The target is a CBS domain-containing protein from Alphaproteobacteria.

Target sequence: MNIAQIIAHRDAGVVTCRADHSVAEAVALLRAHQIGAMPVVDETGAVQGIFSERDVIRCLDELGADALSAPVSDAMTSPPVTASPQMSEPEALGLMTMRRIRHLPVVENGRMIDFVSIGDLVKAHIDQIEQEASEMRNYIRSA

Starting binder sequence: QDLLSLEEELQEIRQEILDAIYEFIQNNGNPTPEEVRRFVREVYEQFLDELDELLEELFEALERRFRRRRRRRR

Here is the predicted structure of the unmutated complex.
Amino acid sequence: MNIAQIIAHRDAGVVTCRADHSVAEAVALLRAHQIGAMPVVDETGAVQGIFSERDVIRCLDELGADALSAPVSDAMTSPPVTASPQMSEPEALGLMTMRRIRHLPVVENGRMIDFVSIGDLVKAHIDQIEQEASEMRNYIRSA
Amino acid sequence: QDLLSLEEELQEIRQEILDAIYEFIQNNGNPTPEEVRRFVREVYEQFLDELDELLEELFEALERRFRRRRRRRR
């Protein structure tokens, strides 16, 4: 299974922010959408970085109260590790595990087409195992 | 603890962290450096240490899953 197959049935509309938004504005956006991270994109759709709750805490630790008015570009994780739609699910999970990362922007032709979390890949992995187990049970019963 | 329950716990803790940050911003229009340091320390003690432990547990579980598959192919 590859990333293209995993994302094929997902709703459009990845929540994003811009590098010049304030950290406070970006936090409000994450909270409003009940997500832990979002990609930072430019006007062309190119991914500039990833912004998460961990970046906010790090920025507060480093800059104090000035962090809240700082631009997202000062707080975000950059450059992002990205994936292609053709990357396999095991490769993506391996990459995330090796780099200790929780999110992968999916990039095609220089533009972000989706944003997958480790949870998305874990769920896809478990669903595939469960489907294989169900197919084996059905085969045994019909034999 | 299975992988789905780990992921659910991670998402819950991440939301709690975001809620705490948002409330800090709303309740402290111009916090002192000491107030910020206290908040950061409290978030680490209350949430981030547990989040980091769950993440490591998740990564270790995934690594064991994929390492066993690679060994069988060798």

Every structure and effect on binding described here is a computed estimate, plausible but not measured.

What does L48E do to a binder leucine that only grazes target R54 and I57?

Result: The edit is disfavored by the calculation, and the starting design remains the incumbent. The glutamate grazes the same residues without forming a salt bridge to R54, so it probably gives up hydrophobic surface for nothing in return.

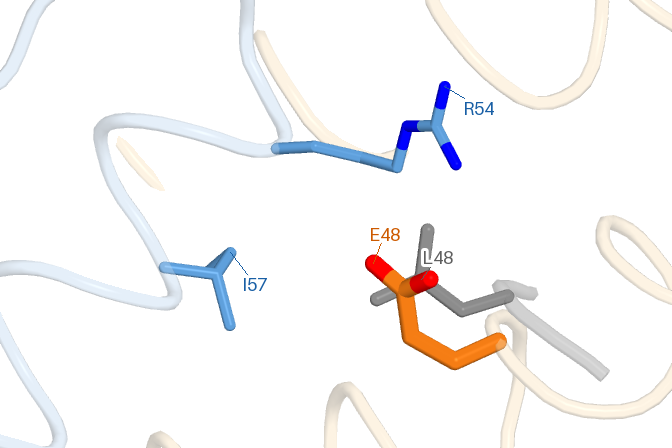
L48E beside target R54 and I57, with the old side chain gray, the new one orange and target residues blue. In every panel, a dashed line is a polar contact in that particular model; a bond that most other predictions lack is treated as absent in the text.

Binder F59 rests against target T97, R100 and I118. How does the larger ring of F59W fare?

Result: Predicted affinity is about unchanged, so the edit is dropped. Tryptophan keeps T97 and R100 and reaches target I101 and R102, but leaves I118, apparently an even trade.

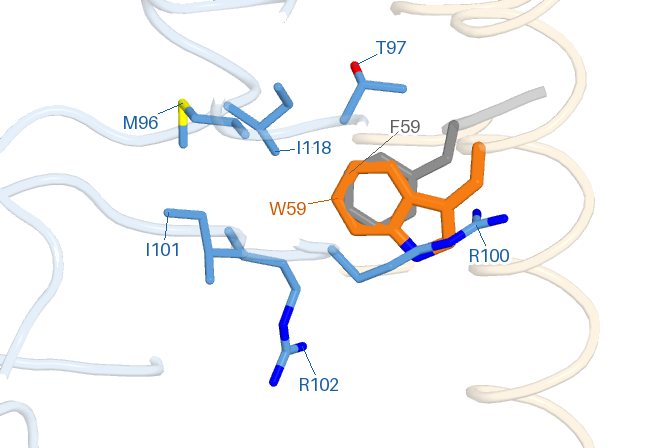
F59W with target M96, T97, R100, I101, R102 and I118.

What happens with V40I/Y44M, given that binder V40 lies against target L60 and D61, and binder Y44 against target I57?

Result: The pair comes out far behind in the prediction. The variant cannot be placed reliably on the target, leaving no new contacts to interpret. This patch may demand a close fit, but either edit could be responsible.

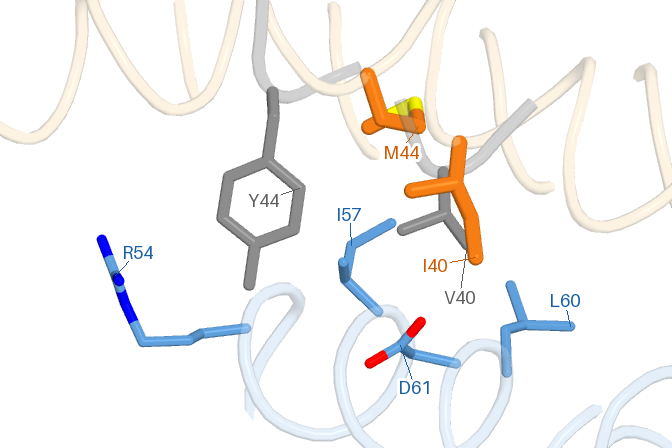
V40I/Y44M near target R54, I57, L60 and D61.

Binder R14 forms a salt bridge with target E53 and a hydrogen bond to the target G36 backbone, and sits close to target R102. Binder R71 has no lasting target contact. What does R14Q/R71F bring?

Result: Predicted affinity increases, and this design becomes the incumbent. Q14 lies against G36 and E53 and hydrogen-bonds to both E53 and R102, while binder Q15 gains a hydrogen bond to the target I35 backbone. A neutral amide can pair with either charge, plausibly relieving repulsion between the two arginines. F71 stays off the target, though its contribution cannot be separated out.

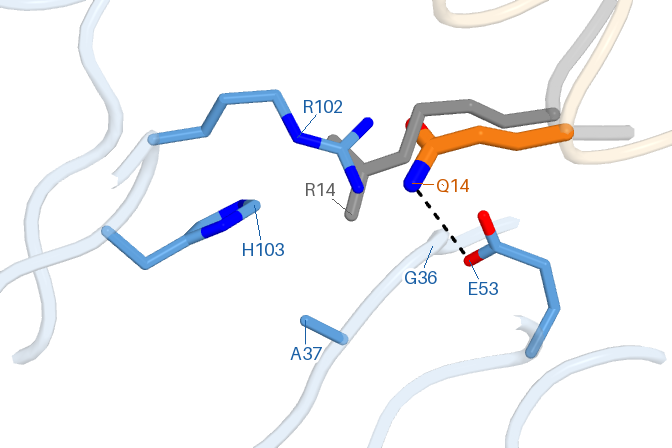
R14Q among target G36, A37, E53, R102 and H103.

In this incumbent, binder F59 touches target M96, T97, R100 and I118. What does F59W do here?

Result: The calculation is again indifferent, and F59 stays. Tryptophan exchanges M96 for target I101 and R102 while keeping the rest. The site seems to accept either aromatic ring.

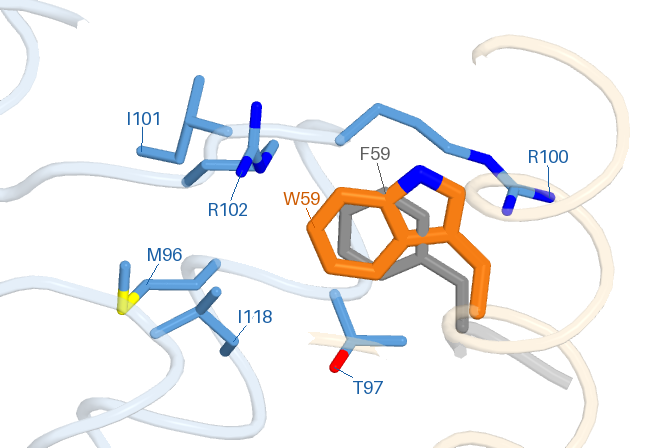
F59W against target M96, T97, R100, I101, R102 and I118.

How does F66R affect the spot where the binder's phenylalanine meets target P90 and L93?

Result: There is no clear predicted gain or loss, and the incumbent stands. Arginine only brushes target P90 and G94, suggesting that the ring's packing here adds little.

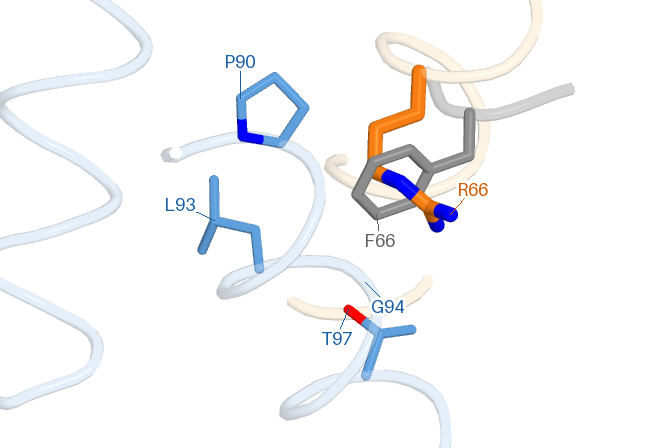
F66R near target P90, L93, G94 and T97.

Binder V43 touches target I57, and binder E56 forms a salt bridge with target R100. What follows from V43W/E56D?

Result: A large predicted loss rules the pair out. D56 preserves the salt bridge, whereas W43 finds no stable target contact, although binder I17 now reaches I57. The bulky tryptophan is the likelier cause, but this pair alone cannot establish that.

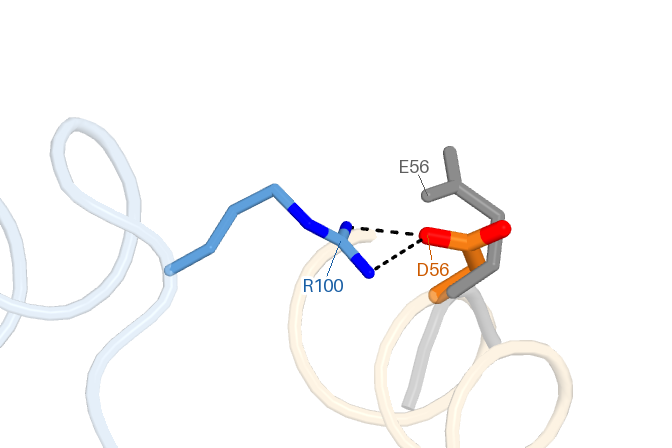
E56D opposite target R100.

What about L18I, which moves the branch point of a binder side chain lying against target L30 and E53?

Result: The edit is favored by the calculation and joins the incumbent. Isoleucine keeps both contacts and adds target R31, while binder I25 picks up target V27. With size and hydrophobicity alike, a better fit of shape is the likely explanation.

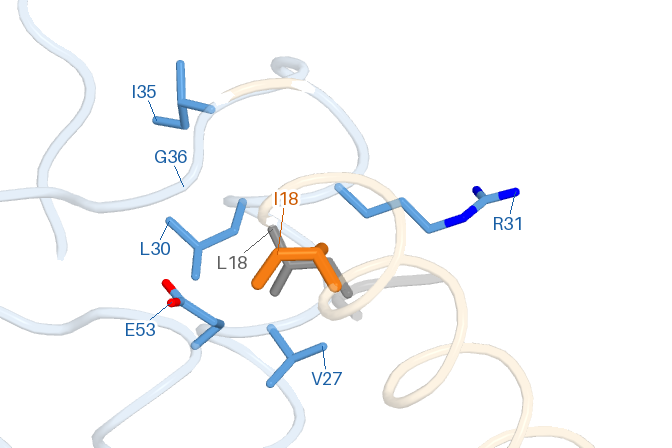
L18I among target V27, L30, R31, I35, G36 and E53.

Binder I21 nestles against target V27, V56 and I57, and binder Y44 also touches I57. Where does I21A/Y44I lead?

Result: Predicted affinity decreases sharply, and no trustworthy bound arrangement emerges. Alanine would leave a hydrophobic cluster underfilled. However, both variants that replace Y44 have fallen far behind, so losing the tyrosine may also matter.

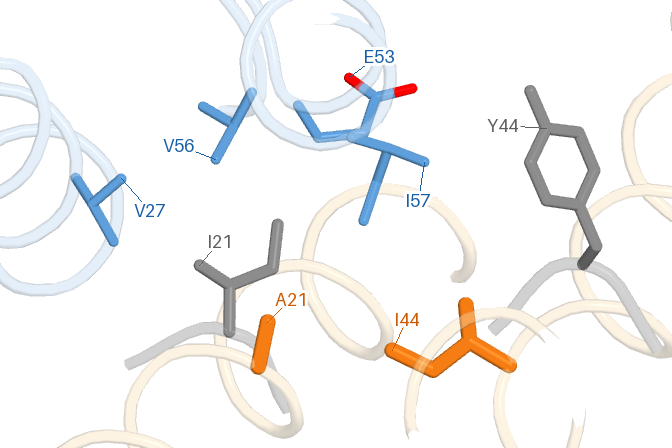
I21A/Y44I laid onto the earlier design's pose, with target V27, E53, V56 and I57.

What does L10D/Q15N change? Binder L10 skims target R102, while binder Q15 rests on target Q34 and hydrogen-bonds to the target I35 backbone.

Result: This variant comes out behind in the prediction and is set aside. D10 makes no salt bridge with R102, and N15 only grazes Q34 and I35. Asparagine may be too short, or aspartate a poor substitute for leucine; the trial does not distinguish them.

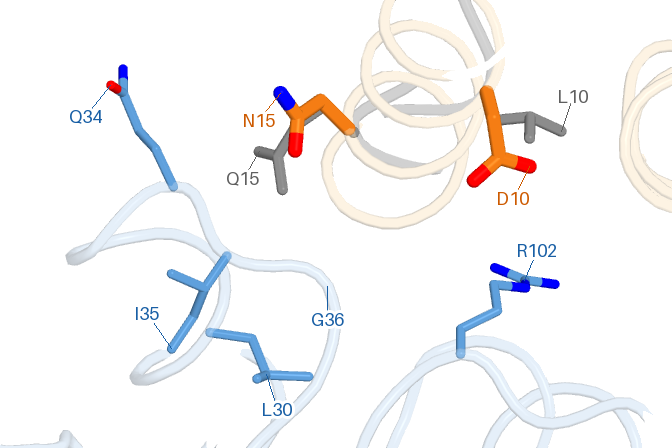
L10D/Q15N with target L30, Q34, I35, G36 and R102.

Binder L58 and L62 both press against target I118. How does the interface respond to L58V/L62K?

Result: The calculation strongly disfavors the pair. V58 hardly reaches I118, and K62 turns to target L93 and hydrogen-bonds to target T97. Binder L4 also loses target V122 and I126, and binder E63 loses a salt bridge to target R100. Shortening one leucine and charging the other probably loosens this whole hydrophobic patch.

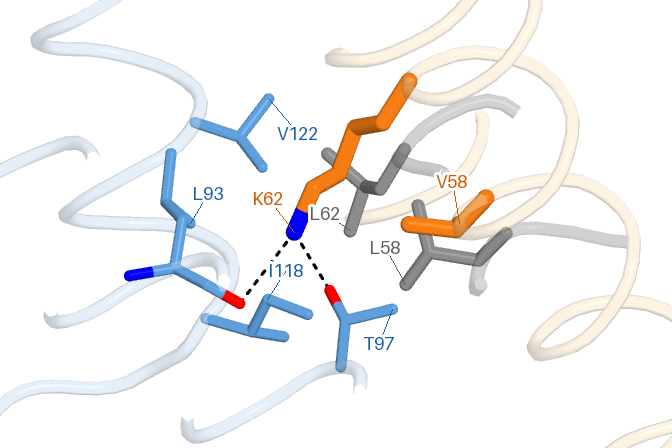
L58V/L62K near target L93, T97, I118 and V122.

What comes of E9P/E56D, with binder E9 making no regular target contact and binder E56 paired with target R100?

Result: The prediction stays level, and neither edit is kept. D56 holds the salt bridge and P9 remains off the target. Proline often disturbs a helix, yet no net cost appears. That aspartate is tolerated here points further toward V43W as the cause of the earlier loss.

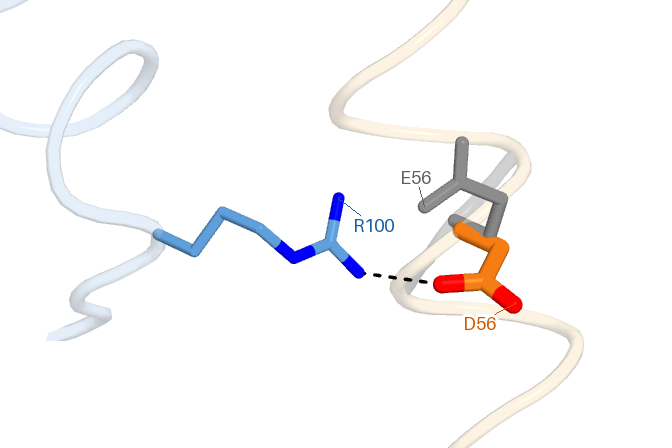
E56D beside target R100.

Binder V43 contacts target I57, and binder D52 forms a salt bridge with target R54. What is the effect of V43A/D52N?

Result: Predicted affinity hardly moves, leaving the incumbent in place. Both new residues only skim their partners, and binder Q15 loses its hydrogen bond to target I35. Binder L51 now meets R54 and binder Q1 meets target I126, which may compensate.

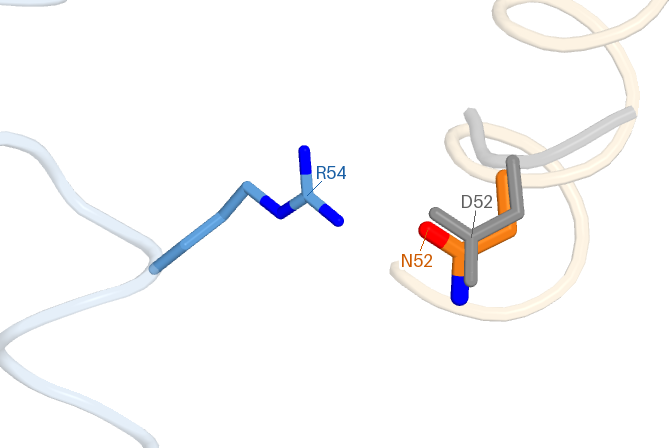
D52N next to target R54.

How does Q11D/F66R fare, when binder Q11 just brushes target R102 and binder F66 now lies on target G94?

Result: The pair ties with the incumbent in the prediction and is not adopted. D11 makes no lasting contact despite the nearby positive charge, R66 grazes target P90 and G94, and binder L3 slips off target V122. Position 66 again looks permissive.

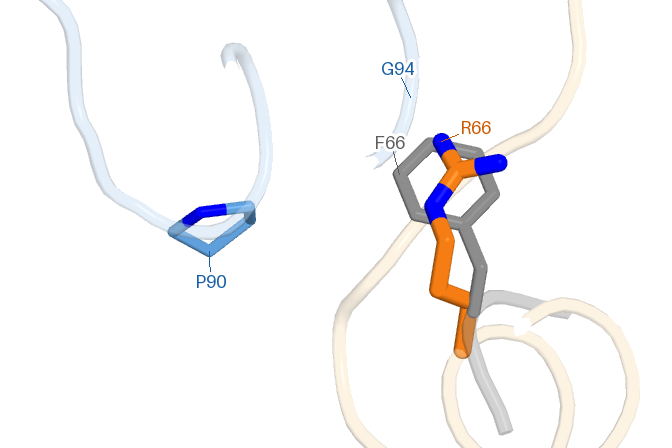
F66R beside target P90 and G94.

Binder L10 only skims target R102, and binder P33, in the second helix, has no consistent target contact. What does L10I/P33N do?

Result: A predicted gain makes this the new incumbent. I10 settles against R102, and N33 hydrogen-bonds to the target A65 backbone, something proline's side chain cannot do. Either or both may help, apparently outweighing the contacts lost between binder E7 and target G119 and between binder Q14 and target G36.

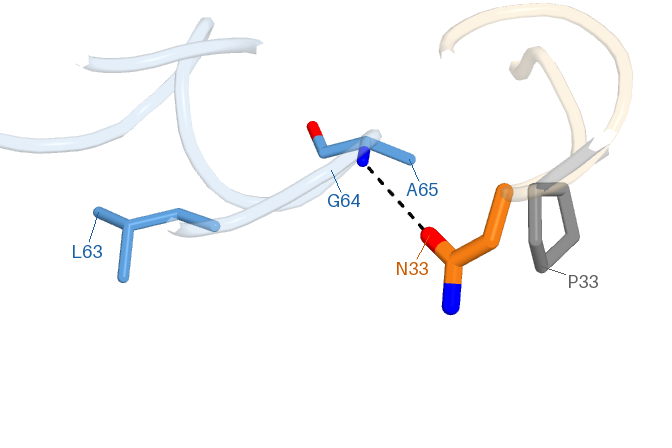
P33N near target L63, G64 and A65.

Binder E7 now forms a salt bridge with target R102, and binder V43 still touches target I57. What happens with E7Y/V43W?

Result: Predicted affinity decreases, so the incumbent is retained. Y7 trades the salt bridge for packing against target I118 and G119, and W43 again finds no stable partner. Binder I10 loses its packing on R102, and binder Q14 its hydrogen bond to it. Both the weakened hold on R102 and the oversized tryptophan could contribute.

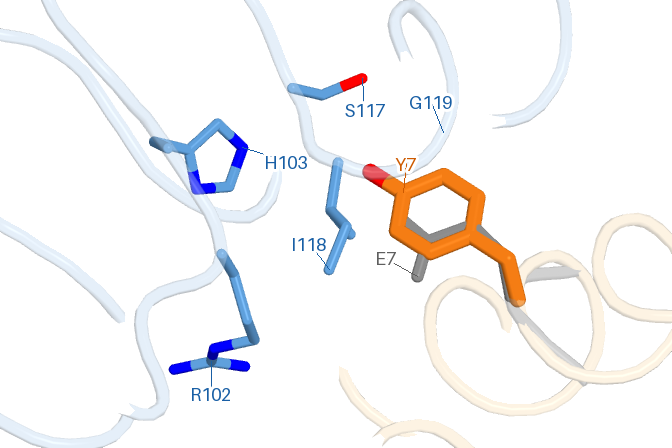
E7Y with target R102, H103, S117, I118 and G119.

The best design overall carries L10I/R14Q/L18I/P33N/R71F and comes out far ahead of the start in the prediction.

Final binder sequence: QDLLSLEEEIQEIQQEIIDAIYEFIQNNGNPTNEEVRRFVREVYEQFLDELDELLEELFEALERRFRRRRFRRR

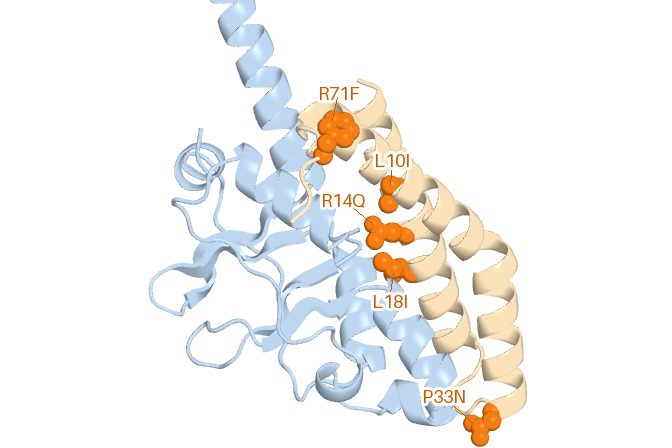
The whole final complex, with the target pale blue, the binder pale orange and side chains that differ from the start as orange spheres.

For this target, the predictions favor close hydrophobic packing on two patches. Binder I18, I21 and V40 help cover the one around target V27, L30, V56, I57 and L60. Binder L4, L58, L62 and an aromatic ring at 59 cover the one around target T97, I118 and V122. Between them, the favored design surrounds target R102 with an acid at binder position 7, isoleucine at 10 and a neutral glutamine at 14 that also bonds to target E53. It also places asparagine at 33, within reach of the target A65 backbone. Either acid at binder position 56 pairs with target R100, and position 66 accepts phenylalanine or arginine.

The predictions argue against glutamate at binder position 48. With less certainty, because these edits came in pairs, they also discourage tryptophan at 43, replacing Y44, shrinking I21 or L58, enlarging V40, charging position 10 or 62, shortening Q15 and giving up the acid at 7.